The binder, an antibody Fv, covers a largely helical surface of a DsrE family protein from Secundilactobacillus, where methionine and proline side chains form a hydrophobic patch among polar residues.

Target sequence: MEIKILIHVDQLDRISEMTSNLTNLLNYRTNHPDDHLAVIVVLNGDAIMATLMPSFRQRVTAFLHAPDVAFHACNNSLNSHGTNPGQLQSGVEVVEAGVVDLAIRQDRGFRYIKP

Starting binder: VH: DVQLQESGPSLVKPSQTLSLTCSVTGDSISSGVWSWIRKFPGNRLEYMGYVTSSGGAYYNPSLKSRISITRDTSKNQYYLDLNSVTTEDTATYYCANFLLDYWGQGTLVTVSA VL: DIVLTQSPATLSVTPGNSVSLSCRASQSIDKYLHWYQQKSHESPRLLIKYASTRESGIPSRFRGRGRGTRFRLSINSVETEDFGMYFCQQSYDLPLTFGGGTKLEIK

Predicted starting complex, target first:
């Protein structure tokens, strides 16, 4: 079975719930090896500030090495917070607009979860 | 040449709201992240929080229910409101950028009956 | 919160001698430790960023080292303008936190 999950984080204080959800998804994959898991995490709004902190990379290190998990940062949110893509922790990809990325992924069968 | 300057009352009564202004020159506050820090008697420094150019804010959990940080990009100013103050809020208050490499001169606020 | 513990609290030195100040973090903060000087009635002044990089205009007698949980600031041949408070600060995680400070005073 193919399971496509889109996790949308736009608030800084929801990052810990994001990591809990990711842990649960990877545990599910381990327990169901015949299922294909594809997870995209989209960070925009105030949550963008977390992607700039060194603690973010430590917090998500296990997920950055998972080939079925990707992290997307909204460039428009970086700009509106007075920051830029060069300040992102490595392993986080930039997309032009987070809301457009969310729409495209949902059209491609990703199930929307907002922690 | 970014410069920050705090302004506001130097004396506030207990239970009132402490309100401060940071005026920024040499850069637009719409292009950065801007912080408040305070230094207590006895030299303890506390990071209070920040406001972003979009108006989003972060607050130190130690202050969460009492603090508000806002900005007015048209005046190039950002603000601190600290509610329900006690004498333990007596401190020198500083504005600074997010990386803490630019600081204002600081303003002493005394909370006293 | 990441706790930074500075030692000693006070350090007395005769000008011309060298000193070393310590800062210890409650967890690894890699290189994300910064040093500030604050003299009476002044705002904090950034001396060292990222454990070992001197800020522009800071004299070479100031040197930082460390990684992980243990950091030191050395001042070779202390000058009279160096007396004051020294703080470490971490930028690894929010909230940003500071050490309790070391007072450098004339012996």
């Amino acid at each position: 079975m193919e399971i496509k999950i889109l996790i949308h984080v736009d608030q800084l204080d929801r990052i810990s719930e994001m990591t809990s959800n990711l842990t649960n998804l990877l545990n599910y994959r381990t327990n169901h090896p015949d299922d294909h898991l594809a997870v995209i995490v989209v960070l925009n709004g105030d949550a963008i500030m977390a992607t700039l902190m060194p603690s973010f990379r430590q917090r998500v290190t296990a997920f950055l090495h998972a080939p079925d998990v990707a992290f997307h940062a909204c460039n428009n949110s970086l700009n509106s917070h007075g920051t830029n893509p060069g300040q992102l922790q490595s392993g986080v990809e930039v997309v032009e607009a987070g809301v457009v990325d969310l729409a495209i992924r949902q059209d491609r069968g990703f199930r929307y979860i907002k922690p | 040449d970014v410069q920050l300057q705090e302004s506001g009352p130097s004396l506030v009564k207990p239970s009132q709201t402490l309100s401060l202004t940071c005026s920024v020159t040499g850069d637009s506050i719409s292009s950065g992240v801007w912080s408040w820090i305070r230094k207590f008697p006895g030299n303890r420094l506390e990071y209070m929080g920040y406001v972003t150019s979009s108006g989003g804010a972060y607050y130190n959990p130690s202050l969460k229910s009492r603090i508000s940080i806002t900005r007015d990009t048209s005046k190039n100013q950002y603000y601190l409101d600290l509610n329900s103050v006690t004498t333990e809020d007596t401190a020198t208050y500083y504005c600074a950028n997010f990386l803490l490499d630019y600081w204002g001169q600081g303003t002493l606020v005394t909370v006293s009956a | 919160d990441i706790v930074l513990t500075q030692s000693p609290a006070t350090l007395s030195v005769t000008p011309g001698n060298s000193v070393s100040l310590s800062c210890r973090a409650s967890q690894s903060i890699d290189k994300y430790l910064h040093w500030y000087q604050q003299k009476s009635h002044e705002s904090p002044r950034l001396l060292i960023k990222y454990a070992s990089t001197r800020e522009s205009g800071i004299p070479s007698r100031f040197r930082g080292r460390g990684r992980g949980t243990r950091f030191r600031l050395s001042i070779n041949s202390v000058e009279t303008e160096d007396f004051g408070m020294y703080f470490c600060q971490q930028s690894y995680d929010l909230p940003l936190t500071f050490g309790g400070g070391t007072k450098l005073e004339i012996k």

Numbering runs sequentially along each chain. All structures and binding changes here are computed predictions, not measurements.

At the start, the heavy chain covers target Leu12, Met49, Ser80 and His81, the light chain covers target Pro54, Ser55, Gln58 and Arg59, and both meet target Met53. Each variant is built on and compared with the best design so far, called the reference.

Would heavy-chain threonine 52 to alanine with light-chain tyrosine 92 to arginine make binding weaker or stronger? Much weaker, the prediction says. Heavy-chain Thr52 originally rests against target His81, while light-chain Tyr92 covers target Pro54 and hydrogen-bonds to Ser55 and Gln58. The variant cannot be placed reliably, and either mutation could be responsible.

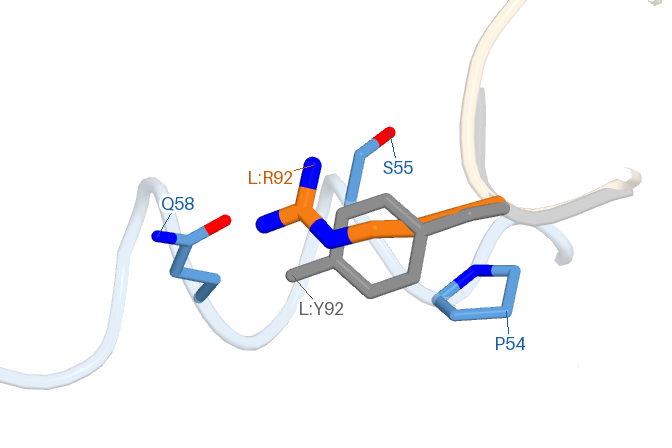
Light-chain tyrosine 92 (gray) to arginine (orange), overlaid on the reference pose beside target Pro54, Ser55 and Gln58 (blue). Each close-up shows one of several predicted models, with close polar atoms joined by dashes; the text counts only contacts that most of the models share.

Which direction does binding move with light-chain aspartate 93 to serine and leucine 94 to proline? Sharply downward in the model. Light-chain Asp93 forms a salt bridge with target Arg59, and light-chain Leu94 meets target Met53. Serine lacks the charge and proline restricts the backbone, which may explain why no dependable pose emerges.

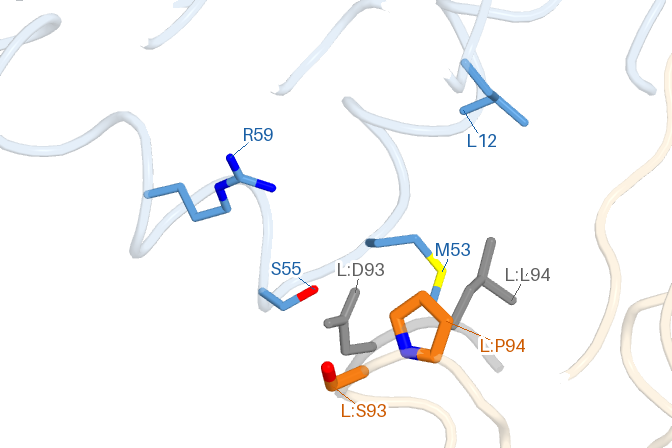
Light-chain aspartate 93 to serine and leucine 94 to proline, with target Met53, Ser55 and Arg59.

Does heavy-chain phenylalanine 98 to valine with light-chain tyrosine 32 to threonine improve binding? No, predicted binding declines steeply. The phenylalanine lies against target Met49 and Met53, the tyrosine against target Pro54. Short branched replacements probably cover less of this patch, though their placement is uncertain.

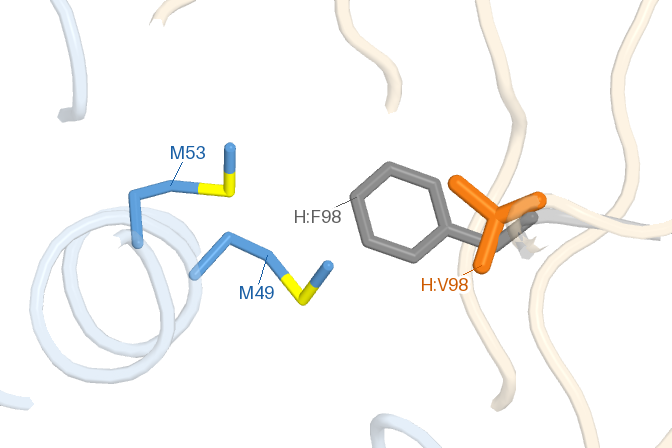
Heavy-chain phenylalanine 98 to valine, overlaid on the reference pose beside target Met49 and Met53.

Would heavy-chain tyrosine 58 to phenylalanine and phenylalanine 98 to histidine give weaker or stronger binding? Weaker, as modelled. Heavy-chain Phe58 still reaches target Leu12, but heavy-chain His98 keeps target Met49 while losing Met53. The more polar ring may suit these methionines less well.

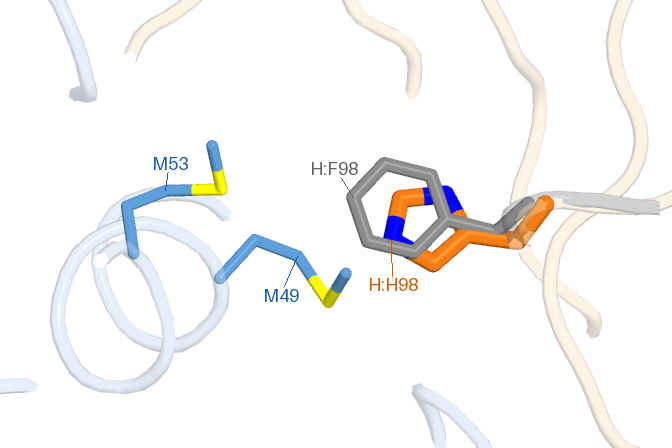
Heavy-chain phenylalanine 98 to histidine, with target Met49 and Met53.

Where does binding go with heavy-chain valine 33 to glycine and light-chain serine 91 to glycine? Far downward, by prediction. The valine nestles against target Met49 and His81, whereas the serine only grazes target Met53 and Pro54. Glycines remove side chains and loosen loops, plausibly why the variant finds no clear position.

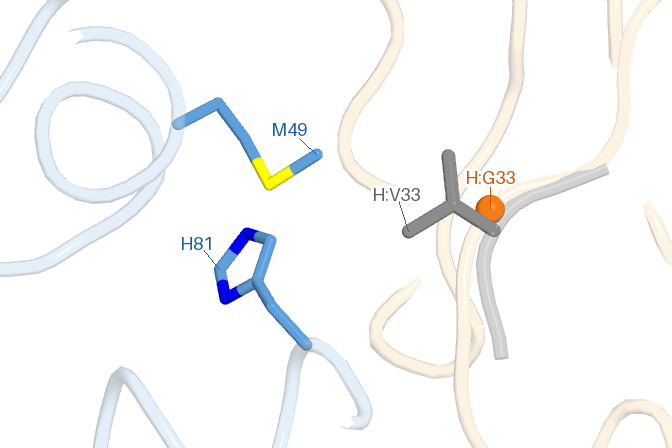
Heavy-chain valine 33 to glycine, with target Met49 and His81.

Is binding improved by heavy-chain glycine 56 to alanine and alanine 57 to methionine? No, computed binding falls sharply. Both original residues merely brush target Asp46, and the variant has no reliable pose, so contacts do not explain the drop.

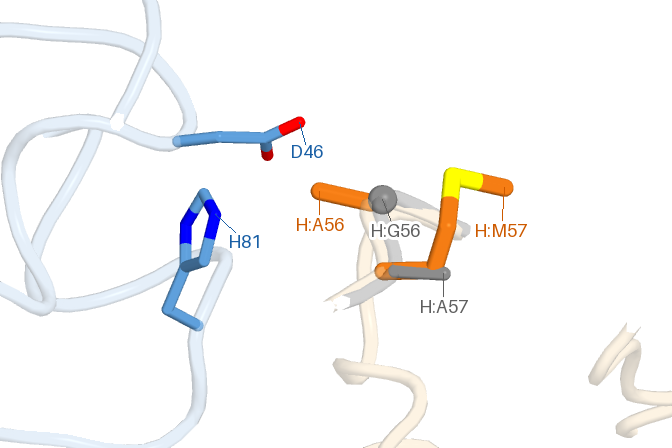
Heavy-chain glycine 56 to alanine and alanine 57 to methionine, overlaid on the reference pose beside target Asp46 and His81.

Would heavy-chain alanine 57 to tyrosine with light-chain aspartate 93 to glutamine weaken or strengthen binding? Weaker binding is expected. The tyrosine, like the alanine, hardly reaches target Asp46. The glutamine gives up aspartate's hydrogen bond to target Ser55 and salt bridge to Arg59, suggesting that the negative charge helps.

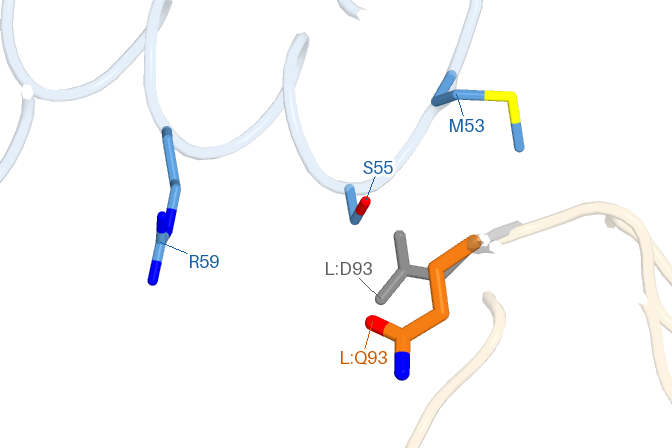
Light-chain aspartate 93 to glutamine, with target Met53, Ser55 and Arg59.

Which way does binding move with heavy-chain serine 31 to lysine and light-chain serine 91 to tryptophan? Upward in the model, and both mutations enter the reference. Light-chain Trp91 presses against target Met53 and Pro54, which serine only skims, while heavy-chain Lys31 stays peripheral, near target Asn79 and Ser80. Elsewhere, heavy-chain Ser53 gains a hydrogen bond to target Ser80, and heavy-chain Tyr58 loses its packing against target Leu12. The large ring plausibly buries more hydrophobic surface, although its effect is not isolated.

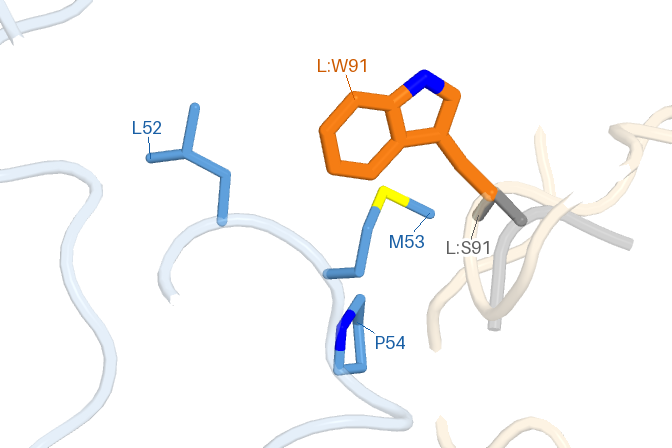
Light-chain serine 91 to tryptophan, with target Leu52, Met53 and Pro54.

Does heavy-chain glycine 56 to alanine with light-chain tryptophan 91 to leucine improve on this reference? No, predicted binding drops greatly, and placement becomes uncertain. Leucine may be too small to replace the ring on target Met53 and Pro54, but the alanine also appears in an earlier steep decline.

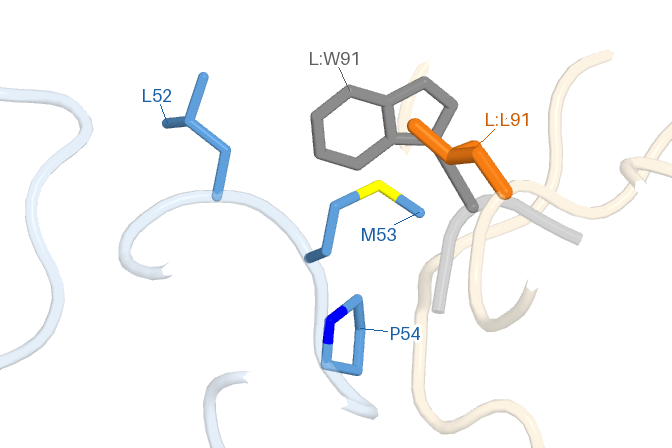
Light-chain tryptophan 91 to leucine, with target Leu52, Met53 and Pro54.

Would light-chain tryptophan 91 to threonine and leucine 94 to aspartate leave binding weaker or stronger? Far weaker, as computed. The binder sits differently, with the threonine only skirting target Leu52, Pro54 and Arg57, and the aspartate against target Pro54. Polar side chains seem poorly matched to this patch.

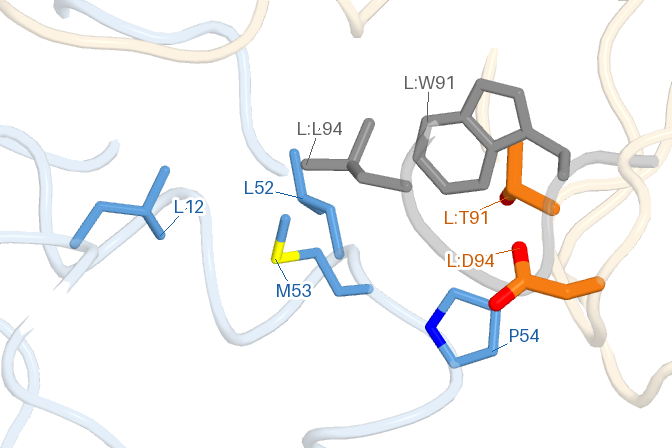
Light-chain tryptophan 91 to threonine and leucine 94 to aspartate, with target Leu52, Met53 and Pro54.

How does binding shift with light-chain tyrosine 92 to arginine and aspartate 93 to lysine? Steeply downward, by prediction. Both original residues hydrogen-bond to target Ser55, and the variant lacks a trustworthy pose. The added positive charges may repel target Arg59.

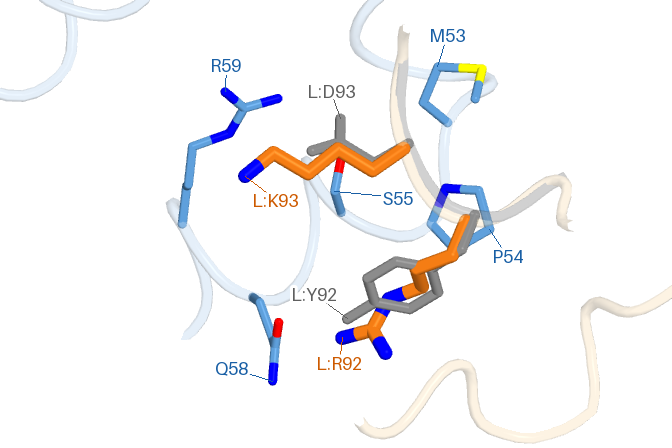
Light-chain tyrosine 92 to arginine and aspartate 93 to lysine, overlaid on the reference pose beside target Ser55, Gln58 and Arg59.

Do heavy-chain threonine 52 to leucine and phenylalanine 98 to valine improve binding? No, modelled binding declines. In the current reference, heavy-chain Thr52 hydrogen-bonds to target Asp46, which leucine's side chain cannot do. The pose changes, leaving the leucine loosely near target Leu12 and Asp13, while the valine retains target Met53 but loses Met49.

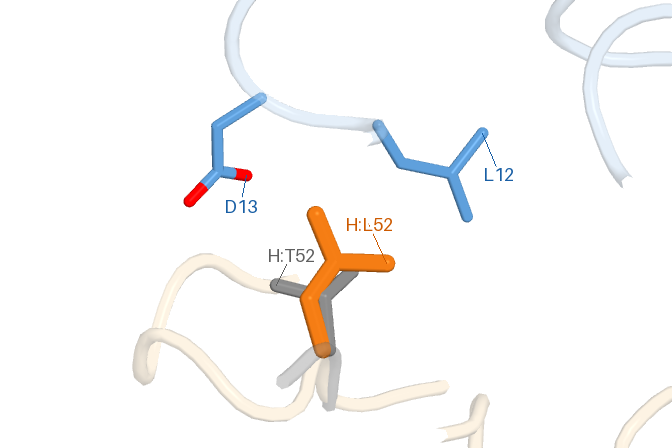
Heavy-chain threonine 52 to leucine beside target Leu12 and Asp13, with the reference overlaid on the variant's pose.

Would heavy-chain glycine 32 to alanine and tyrosine 50 to tryptophan weaken or strengthen binding? Probably neither; the predictions are roughly equal, so the reference stays. The tryptophan keeps target Met49 and adds Leu12, and contacts form elsewhere, but the alanine loses glycine's backbone hydrogen bond to target Ser80. Gains and losses may cancel.

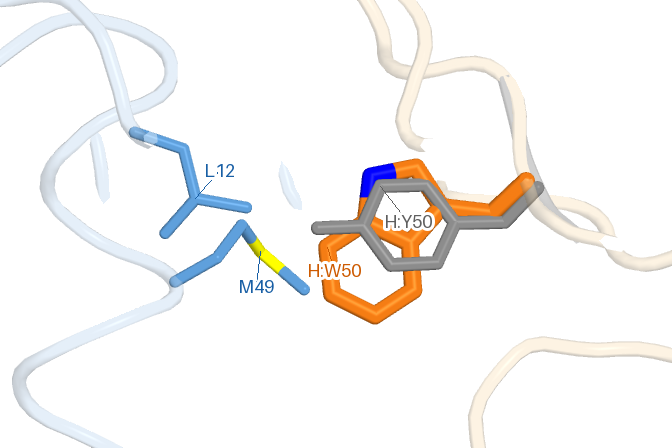
Heavy-chain tyrosine 50 to tryptophan, with target Leu12 and Met49.

Which direction does binding take with heavy-chain glycine 56 to aspartate and light-chain tyrosine 92 to arginine? Far downward in the model, with no convincing pose. The aspartate could repel target Asp46, while the arginine removes the ring lying on target Pro54. Either might account for the fall.

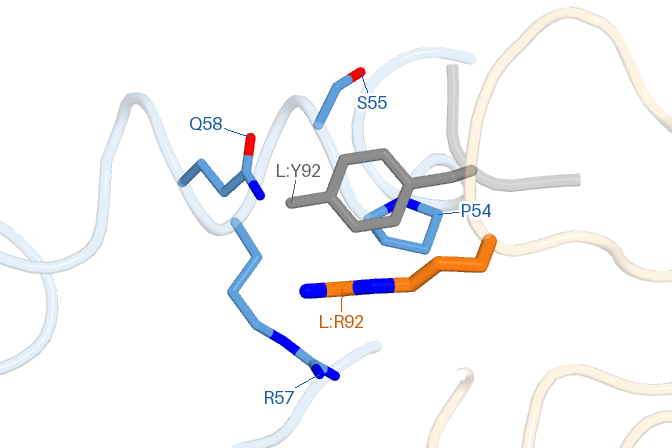
Light-chain tyrosine 92 to arginine, with target Pro54, Ser55, Arg57 and Gln58.

Is binding improved by heavy-chain leucine 99 to lysine with light-chain leucine 94 to valine? Yes, predicted binding improves, and both mutations join the reference. Light-chain Val94 settles against target Met53, which the leucine by this stage only brushes, so the compact side chain may fit better. Heavy-chain Lys99 just reaches target Gln87, whereas the leucine it replaces has no steady contact, and heavy-chain Ser53 gains a hydrogen bond to target His81. Neither mutation can take sole credit.

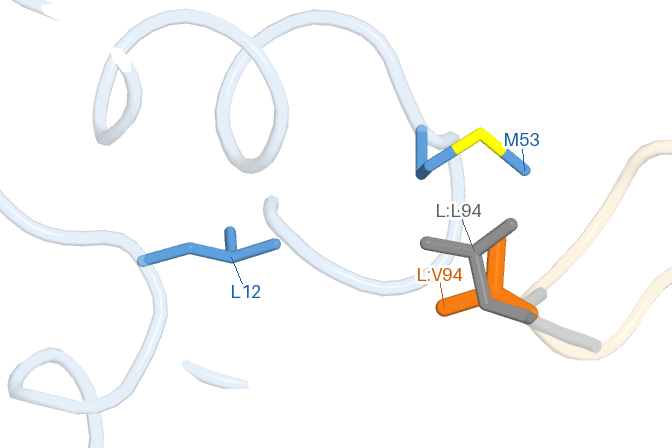
Light-chain leucine 94 to valine, with target Leu12 and Met53.

Would light-chain aspartate 93 to glutamate and valine 94 to asparagine make binding weaker or stronger? Neither, as computed; it is about level, and the reference stands. The glutamate loses the hydrogen bond to target Ser55, and the asparagine scarcely meets target Met53. These contacts do not explain the tolerance, though the retained negative charge may help.

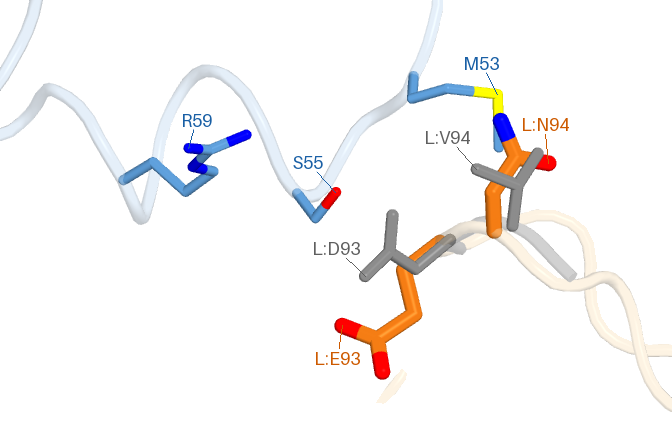
Light-chain aspartate 93 to glutamate and valine 94 to asparagine, with target Met53, Ser55 and Arg59.

Where does binding go with heavy-chain glycine 32 to serine and threonine 52 to isoleucine? Sharply downward, by prediction. The serine loses the backbone hydrogen bond to target Ser80, and the isoleucine keeps target His81 but loses Asp46. Heavy-chain Ser53 and Ser54 also lose hydrogen bonds to target His81 and Asp46, respectively. A regained salt bridge from light-chain Asp93 to target Arg59 apparently cannot compensate.

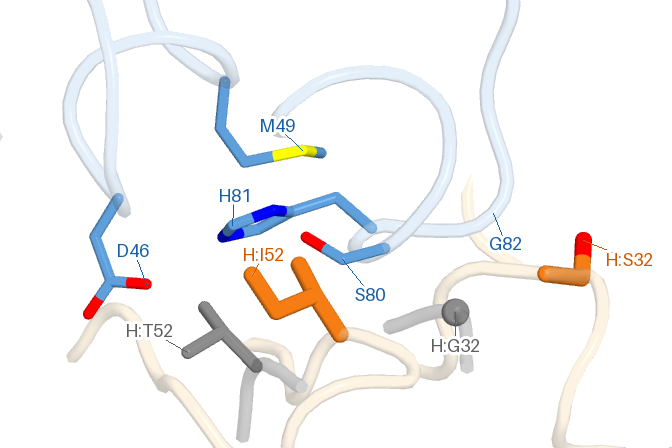
Heavy-chain threonine 52 to isoleucine and glycine 32 to serine, with target Asp46, Ser80 and His81.

The best design overall combines heavy-chain serine 31 to lysine and leucine 99 to lysine with light-chain serine 91 to tryptophan and leucine 94 to valine. It is predicted to bind far better than the start, with moderate confidence in the modelled interface.

Final binder: VH: DVQLQESGPSLVKPSQTLSLTCSVTGDSISKGVWSWIRKFPGNRLEYMGYVTSSGGAYYNPSLKSRISITRDTSKNQYYLDLNSVTTEDTATYYCANFKLDYWGQGTLVTVSA VL: DIVLTQSPATLSVTPGNSVSLSCRASQSIDKYLHWYQQKSHESPRLLIKYASTRESGIPSRFRGRGRGTRFRLSINSVETEDFGMYFCQQWYDVPLTFGGGTKLEIK

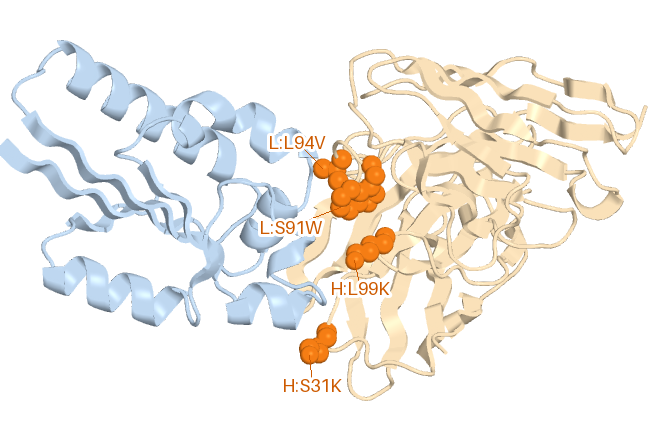
The final complex, with the target pale blue, the binder pale orange and the mutated side chains as orange spheres.

Against this target, the predictions favor hydrophobic cover over its Met49, Met53 and Pro54. That means aromatic rings at heavy-chain 50 and 98 and light-chain 32, 91 and 92, with valine at heavy-chain 33 and light-chain 94, although the latter tolerates asparagine in one pairing. Around target Asp46, Ser80 and His81, they favor small hydrogen-bonding partners: heavy-chain Thr52, Ser53, Ser54 and the backbone of Gly32. Near target Ser55 and Arg59, they favor an acidic residue at light-chain 93.

Because the mutations come in pairs, individual effects remain inferences. Still, the predictions argue against shrinking the interface rings, putting positive charge at light-chain 92 or 93, placing proline or aspartate at light-chain 94, removing the hydroxyl of heavy-chain Thr52, or replacing heavy-chain Gly56.